The nanobody covered a surface of β-strands and an adjoining loop on its target, an EF-Tu/IF-2/RF-3 family GTPase, where exposed hydrophobic side chains lay among charged and polar ones. All structures and binding outcomes described here were computed, not measured.

Target sequence, possibly a single domain of the protein: PERVIDKPFLLPIEDVFSISGRGTVVTGRVERGIIKVGEEVEIVGIKETQKSTCTGVEMFRKLLDEGRAGENVGVLLRGIKREEIERGQVLAKPGTIKPHTKFESEVYI

Starting nanobody sequence: DVQLQESGGGLVQAGGSLRLSCAASGSILSFLSTGWWRQAPGKEREFVARINILGIIDLADSVKGRFTISIDSAENTLALQMNRLKPEDTAVYYCFAEGRSDYWGQGTQVTVSS

Computed backbone of the complex, before any changes:
């Protein structure tokens, strides 16, 4: 069976911060897949879909190369202002979430 | 699933100090945020302090300059250092963690006498 980590990256955004010296960071739990530094992401939902690049992954002030399903992380985003993102949107692998499609319901233990 | 256990409450004179601890059954570093709320008799539960996964600390205005929140990763505990305590700080203090859902401890009583 397909493991959650093998599915396309998805991270429901819990909070958004503007951090001096680092720019815009979103926080949340990686629901599925992996996000790696350097990868493109889409910011989907509520507003028109935007594209950005993951410039960093952070856990408790420790910079990581990636964030994996099940982990709570901060994801640094290139070229996006804090005001352009809000809680309730998701970060996703490009082309994997349609803005008008009902968000997939997940059951977690 | 996740269990939080507070300790360190008690009776202290105004101007005194107490240190509260919260032990978690899972890794304390794995939550989106952890913190403290308090509830005095007849009042709503109110926010005290929070530290999030980025290390960003939020403190209620009423405790700024007096309370410090920290995580001891070696002991896997969340701490609240409470200095210059006032009678108004008397309350049950609850450990809180935000993860897949909201988790609360059972609370520890802090009583500050005049």
């Amino acid at each position: 069976p397909e493991r959650v980590i093998d599915k396309p990256f998805l991270l429901p955004i819990e909070d958004v911060f503007s951090i001096s010296g680092r720019g815009t960071v979103v926080t949340g739990r990686v629901e599925r897949g992996i996000i790696k530094v350097g990868e493109e992401v889409e910011i989907v939902g509520i507003k028109e879909t935007q594209k950005s690049t993951c410039t960093g992954v952070e856990m408790f002030r420790k910079l990581l190369d990636e964030g994996r399903a099940g982990e709570n992380v901060g994801v640094l985003l290139r070229g996006i202002k804090r005001e352009e993102i809000e809680r309730g949107q998701v970060l996703a692998k490009p082309g994997t979430i349609k803005p008008h499609t009902k968000f997939e319901s997940e059951v977690y233990i | 699933d996740v269990q939080l256990q507070e300790s360190g409450g008690g009776l202290v004179q105004a101007g005194g100090s107490l240190r509260l601890s919260c032990a978690a059954s899972g890794s304390i570093l794995s939550f989106l945020s952890t913190g403290w709320w308090r509830q005095a008799p007849g009042k709503e539960r109110e926010f005290v302090a929070r530290i999030n996964i980025l290390g960003i600390i939020d403190l209620a205005d009423s405790v700024k300059g007096r309370f410090t929140i920290s995580i001891d990763s070696a002991e896997n505990t969340l701490a609240l250092q409470m200095n210059r305590l006032k009678p108004e700080d008397t309350a049950v203090y609850y450990c809180f963690a935000e993860g897949r859902s909201d988790y609360w401890g059972q609370g520890t009583q802090v009583t500050v006498s005049s």

Residues are numbered sequentially along each chain, not by an antibody scheme. In the starting model, binder Leu29, Ile51 and Ile71 gathered around target Phe60, whose backbone formed a hydrogen bond with that of binder Ile53. Leu54 and Ile56 of CDR2 lay against target Phe17, while Leu32 of CDR1 rested on the strands. CDR3 brought like charges together, placing Glu98 near target Glu14 and Arg100 near target Arg29. Each variant was made from the running best, initially this design.

## Asn52Val

Asn52Val in CDR2 was flagged for a predicted loss of affinity. Asn52 had only grazed target Phe17 and Phe60, and the variant could not be placed reliably on the target, so the contacts did not explain the loss.

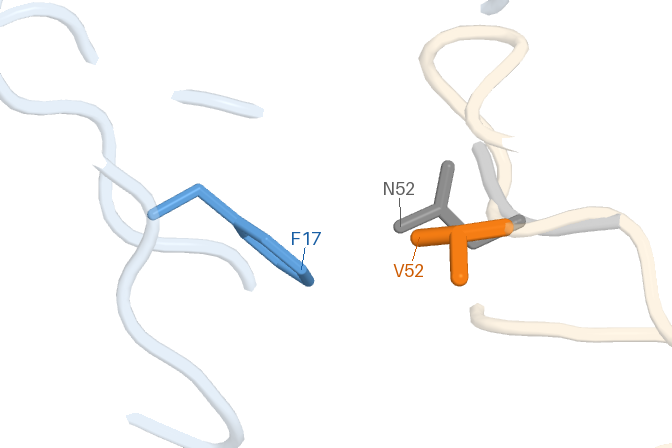
Asn52Val laid onto the earlier design's pose near target Phe17, with the old side chain gray, the new one orange and the target's residues blue. Each close-up shows one of several predicted models, with close polar atoms joined by dashes; the description keeps to bonds found in a majority of the models.

## Leu29Phe/Phe31Tyr/Ile56Leu

Against the running best, the Leu29Phe/Phe31Tyr/Ile56Leu variant lost on predicted affinity. In CDR1, Leu29 had rested on target Phe60 and Phe31 had brushed target Asn72; in CDR2, Ile56 had met target Phe17. Reshaping these side chains may have spoiled the fit, but no dependable pose emerged and no single substitution could be blamed.

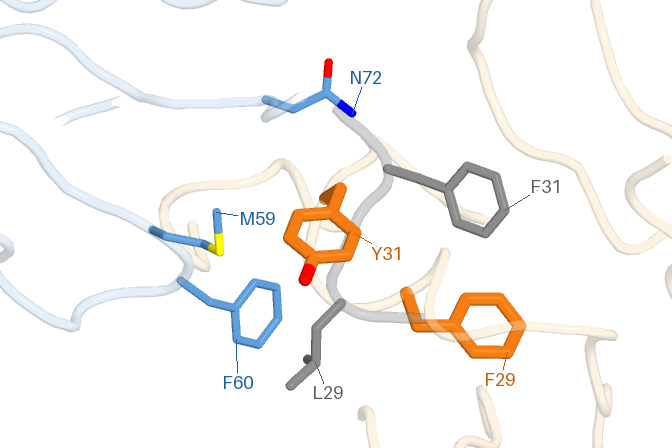
Phe31Tyr and Leu29Phe laid onto the earlier pose, with target Met59, Phe60 and Asn72.

## Phe31Asp

Predicted affinity for the Phe31Asp variant went down. A carboxylate replaced a CDR1 ring that had scarcely reached target Asn72. The ring may have supported the loop's shape, although the variant's binding geometry was too uncertain to tell.

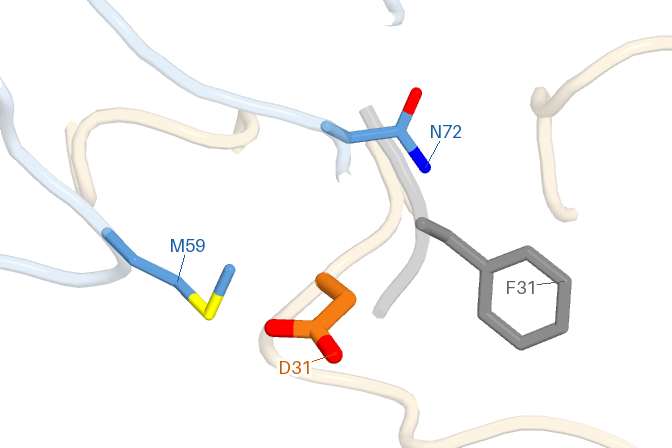
Phe31Asp laid onto the earlier pose, with target Met59 and Asn72.

## Glu98Lys

Glu98Lys in CDR3 registered a predicted gain in affinity and was carried forward. Glu98 had sat close to target Glu14, so reversing its charge plausibly relieved a repulsion. The lysine came near a like charge of its own, target Arg87, but this was apparently the smaller penalty.

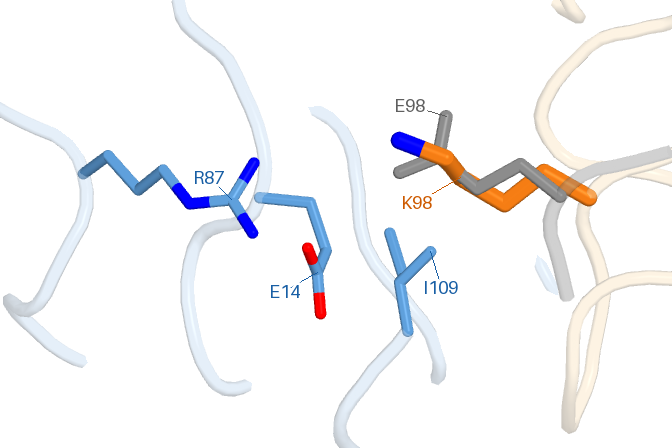
Glu98Lys with target Glu14, Arg87 and Ile109.

## Ile51Pro/Asn52His/Leu54Ile

The Ile51Pro/Asn52His/Leu54Ile variant fell far behind the new running best in computed affinity. In CDR2, Ile51 had touched target Phe60, Asn52 had made only marginal contact, and Leu54 had spanned target Phe17, Val25, Thr27 and Glu58. Proline restricts the backbone and removes an amide hydrogen, so it may have distorted the loop. Without a trustworthy pose or separate substitutions, however, the cause remained open.

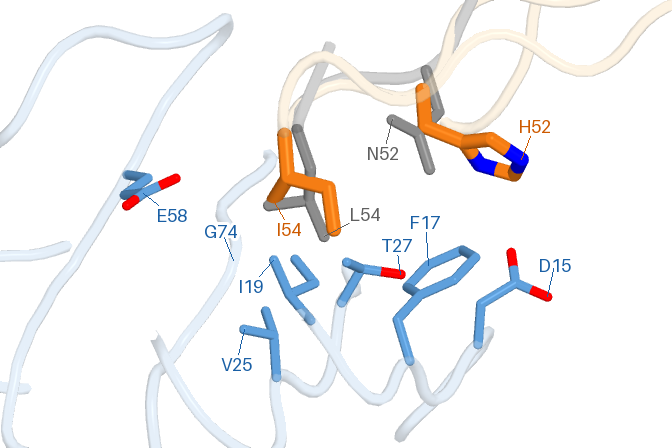
Leu54Ile and Asn52His with target Asp15, Phe17, Ile19, Val25, Thr27, Glu58 and Gly74.

## Asn52Val with Lys98 present

When Asn52Val was repeated on the Lys98 background, predicted affinity dropped sharply. The light contacts of Asn52 with target Phe17 and Phe60 again gave way to an unresolved pose. The charge reversal in CDR3 had not made valine acceptable in CDR2.

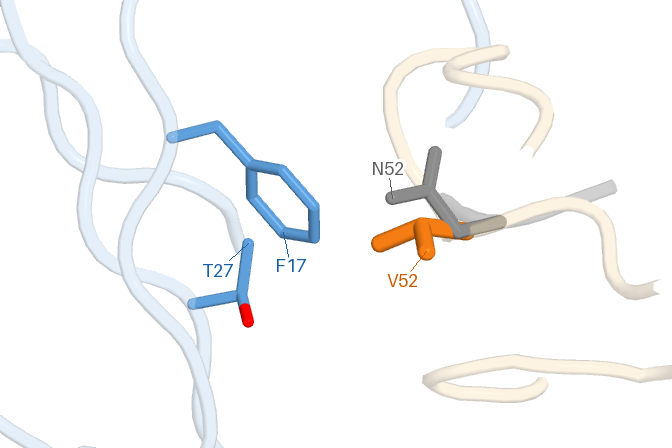
Asn52Val with target Phe17 and Thr27.

## Asn52Ser

Asn52Ser was marked by a computed loss of affinity. Serine settled against target Phe17, which asparagine had only skimmed, but binder Ile53 lost its contact with target Val73, as did binder Arg100 with target Arg29. Reaching Phe17 from this position therefore seemed insufficient by itself.

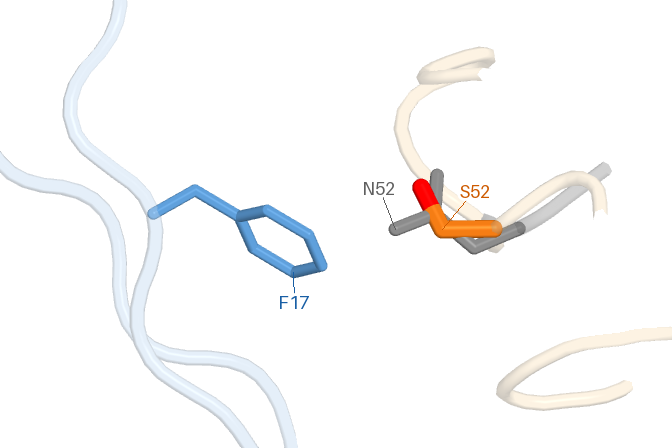
Asn52Ser with target Phe17.

## Asn52Val/Gly55Asp/Asp58Glu

Against the running best, the Asn52Val/Gly55Asp/Asp58Glu variant won on predicted affinity by a wide margin, and all three CDR2 substitutions were kept. Val52 packed against target Phe17. Where Gly55 had merely brushed target Phe60, Asp55 lay against target Arg61 and formed a salt bridge with it. Glu58 just reached Phe17, whereas Asp58 had made no persistent contact.

The neighbouring contacts also rearranged. Binder Arg50 gained a salt bridge with target Asp15, and binder Leu54 moved from target Phe17 to Ile19. Binder Ile53 left target Thr27 and exchanged its backbone hydrogen bond with Phe60 for packing against that residue. This variant alone could not apportion the credit.

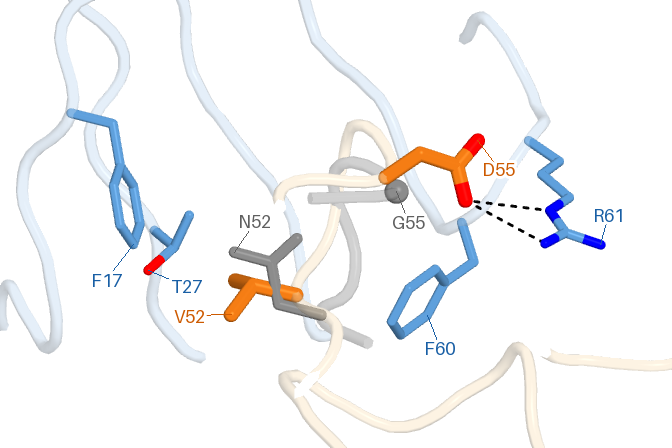
Asn52Val and Gly55Asp with target Phe17, Thr27, Phe60 and Arg61.

## Asp55Gly

Predicted affinity for the Asp55Gly reversion went down steeply. Glycine only grazed target Phe60, and the packing and salt bridge with target Arg61 disappeared. Framework Ile71 also lost its contact with Phe60 and its backbone hydrogen bond to Arg61, although binder Ile53 regained its backbone bond to Phe60. The reversion isolated Asp55 as important, probably because its charge pairing held CDR2 against the target loop.

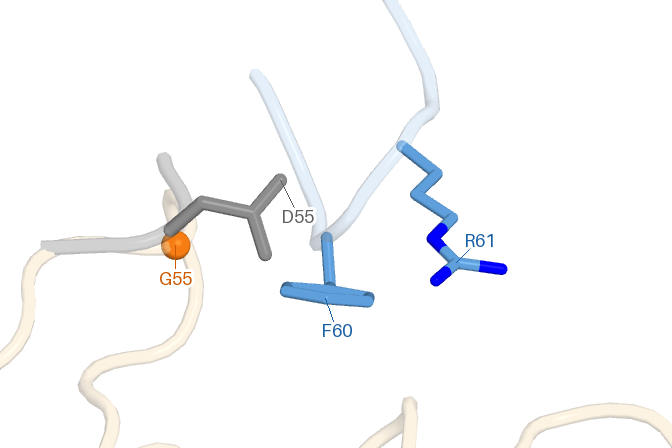
Asp55Gly with target Phe60 and Arg61.

## Val52Asn

The Val52Asn reversion was flagged for a large predicted loss of affinity. Packing against target Phe17 dwindled to a light touch, the salt bridge from binder Arg50 to target Asp15 broke, and binder Ile53 no longer packed against target Phe60 or Val73. Valine had twice been unfavorable as a single substitution, yet was valuable alongside Asp55 and Glu58. Its hydrophobic contact presumably paid off only in the arrangement that the altered loop adopted.

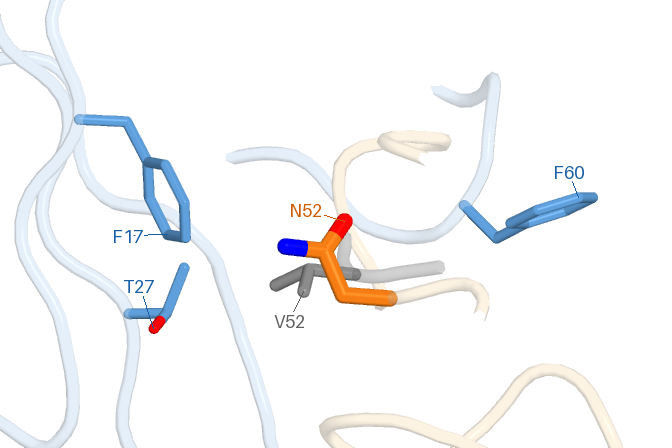
Val52Asn with target Phe17, Thr27 and Phe60.

## Gly99Val

The Gly99Val variant beat the running best on modelled affinity and replaced it. Gly99 in CDR3 had made only glancing contact with target Arg29 and Asn72, whereas Val99 formed a backbone hydrogen bond to Asn72. Since a valine side chain cannot form hydrogen bonds, it may have acted by restricting a flexible backbone to a suitable conformation.

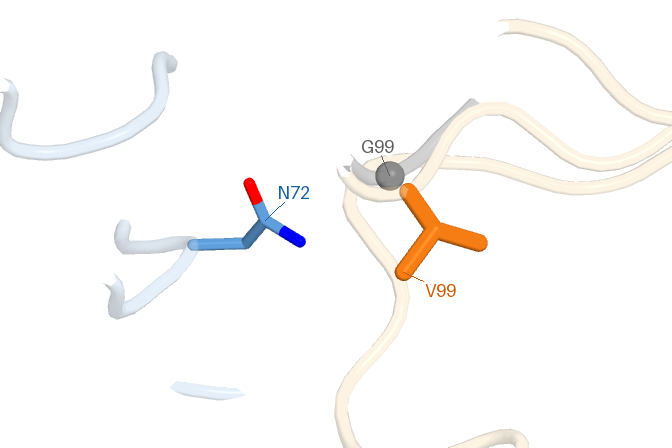
Gly99Val with target Asn72.

## Leu32Tyr

Predicted affinity for the Leu32Tyr variant fell greatly. In CDR1, tyrosine retained the leucine's contacts with target Glu14, Thr27, Gly28 and Asn72 and added hydrogen bonds to target Asp15 and Thr27. However, a salt bridge that binder Lys98 had by then formed with Glu14 was lost. The larger ring may have disturbed that pairing, and the new hydrogen bonds may not have repaid the cost of removing water from the polar groups.

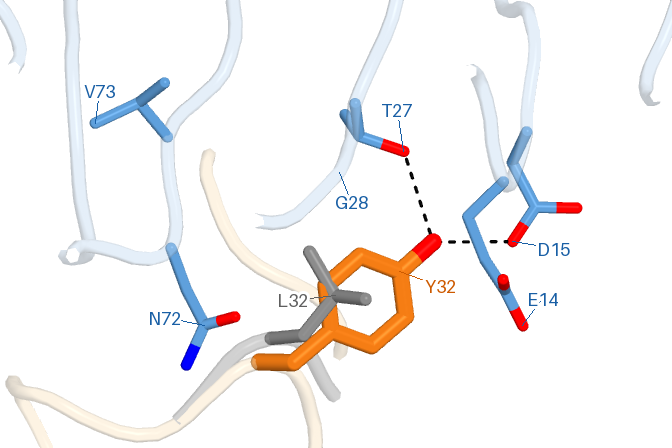
Leu32Tyr with target Glu14, Asp15, Thr27, Gly28, Asn72 and Val73.

## Ile56Tyr

Ile56Tyr registered a large computed loss of affinity. Ile56 in CDR2 had contacted both Phe17 and Ile19 of the target, but tyrosine kept only Phe17. In CDR3, Lys98 no longer packed against target Glu14, and Val99 lost its hydrogen bond to target Asn72. These changes suggested that the bulky ring had shifted the binder's seating.

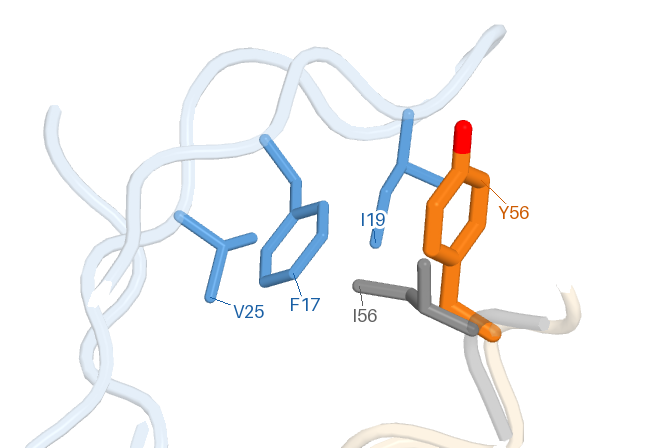
Ile56Tyr with target Phe17, Ile19 and Val25.

## Ile51Val

Against the running best, the Ile51Val variant roughly tied on predicted affinity and was not kept. By this stage Ile51 in CDR2 only skimmed target Phe60 and Arg61. Valine made firmer contact with Phe60 to no evident benefit, suggesting that either branched aliphatic residue sufficed.

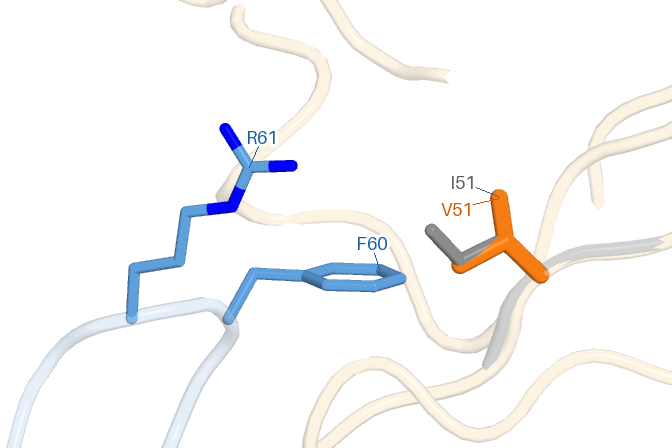
Ile51Val with target Phe60 and Arg61.

## Leu29Asp

Predicted affinity for the Leu29Asp variant went down sharply. Leu29 in CDR1 had lain against target Phe60, whereas aspartate made only faint contact along the target loop from Met59 to Lys62. Binder Asp55 and Ile71 also stopped packing against target Arg61. Despite the basic residues nearby, this position appeared to need a hydrophobic partner for the aromatic ring.

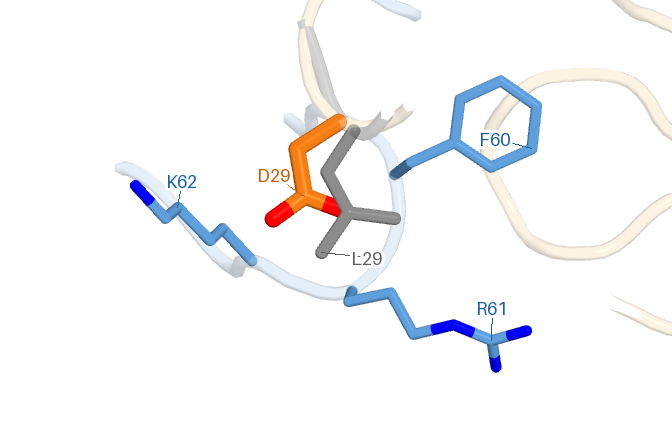
Leu29Asp with target Phe60, Arg61 and Lys62.

## Leu29Ala/Ile56Phe/Arg100Gln

Leu29Ala/Ile56Phe/Arg100Gln, spanning all three CDRs, was flagged for a predicted loss of affinity. Ala29 hardly reached target Phe60, and Phe56 kept target Phe17 but lost Ile19. Gln100 removed the like-charge pairing with target Arg29, along with most of the contact there. The reduced packing at positions 29 and 56 echoed earlier variants, but the individual effects could not be separated.

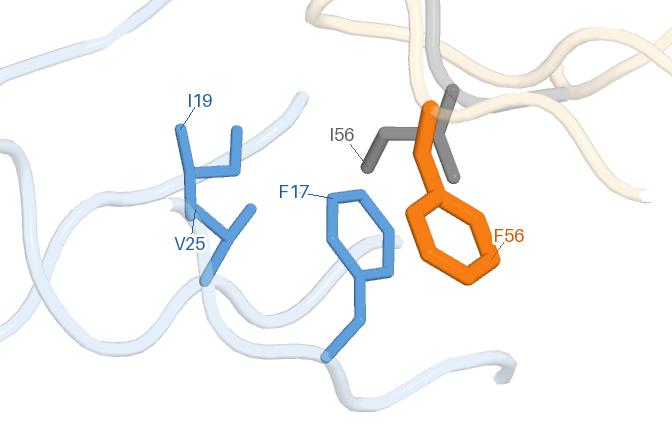
Ile56Phe with target Phe17, Ile19 and Val25.

## The overall best design and the target's preferences

The overall best design carried Asn52Val/Gly55Asp/Asp58Glu/Glu98Lys/Gly99Val. Its predicted binding was far better than that of the starting nanobody, and its interface was modelled with confidence.

Final nanobody sequence: DVQLQESGGGLVQAGGSLRLSCAASGSILSFLSTGWWRQAPGKEREFVARIVILDIIELADSVKGRFTISIDSAENTLALQMNRLKPEDTAVYYCFAKVRSDYWGQGTQVTVSS

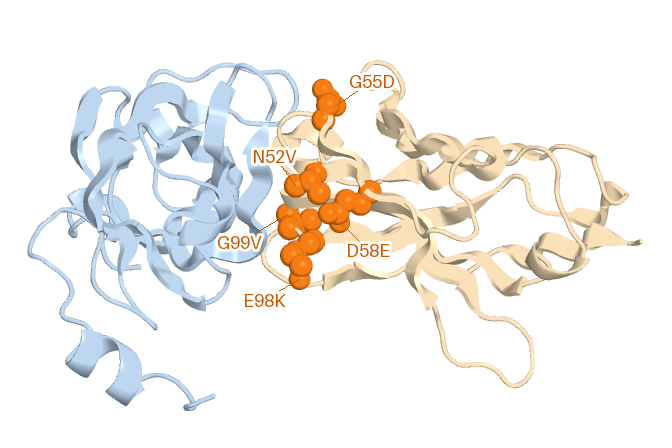
The whole final complex, with the target pale blue, the binder pale orange and the side chains that differ from the start shown as orange spheres.

The predictions favored aliphatic side chains around the target's exposed phenylalanines. Binder Leu29, Ile53 and framework Ile71 surrounded target Phe60, while binder Val52, Leu54 and Ile56 covered the patch formed by target Phe17, Ile19 and Val25. Binder Leu32 lay on the neighbouring strands, and position 51 accepted isoleucine or valine.

Around this core, the models favored complementary charges: binder Asp55 opposite target Arg61, binder Lys98 opposite target Glu14, and binder Arg50 opposite target Asp15. Binder Ser30 and Val99 added backbone hydrogen bonds to target Asn72. Val52 and Asp55 were best kept together, since reverting either was very costly, whereas the contribution of Glu58 was never isolated.

The predictions disfavored aspartate at binder positions 29 and 31, tyrosine at 32 and 56, and valine or serine at 52 in an otherwise unchanged CDR2. Overall, they favored compact hydrophobic side chains bordered by matched charges over larger rings, even where a ring offered additional hydrogen bonds.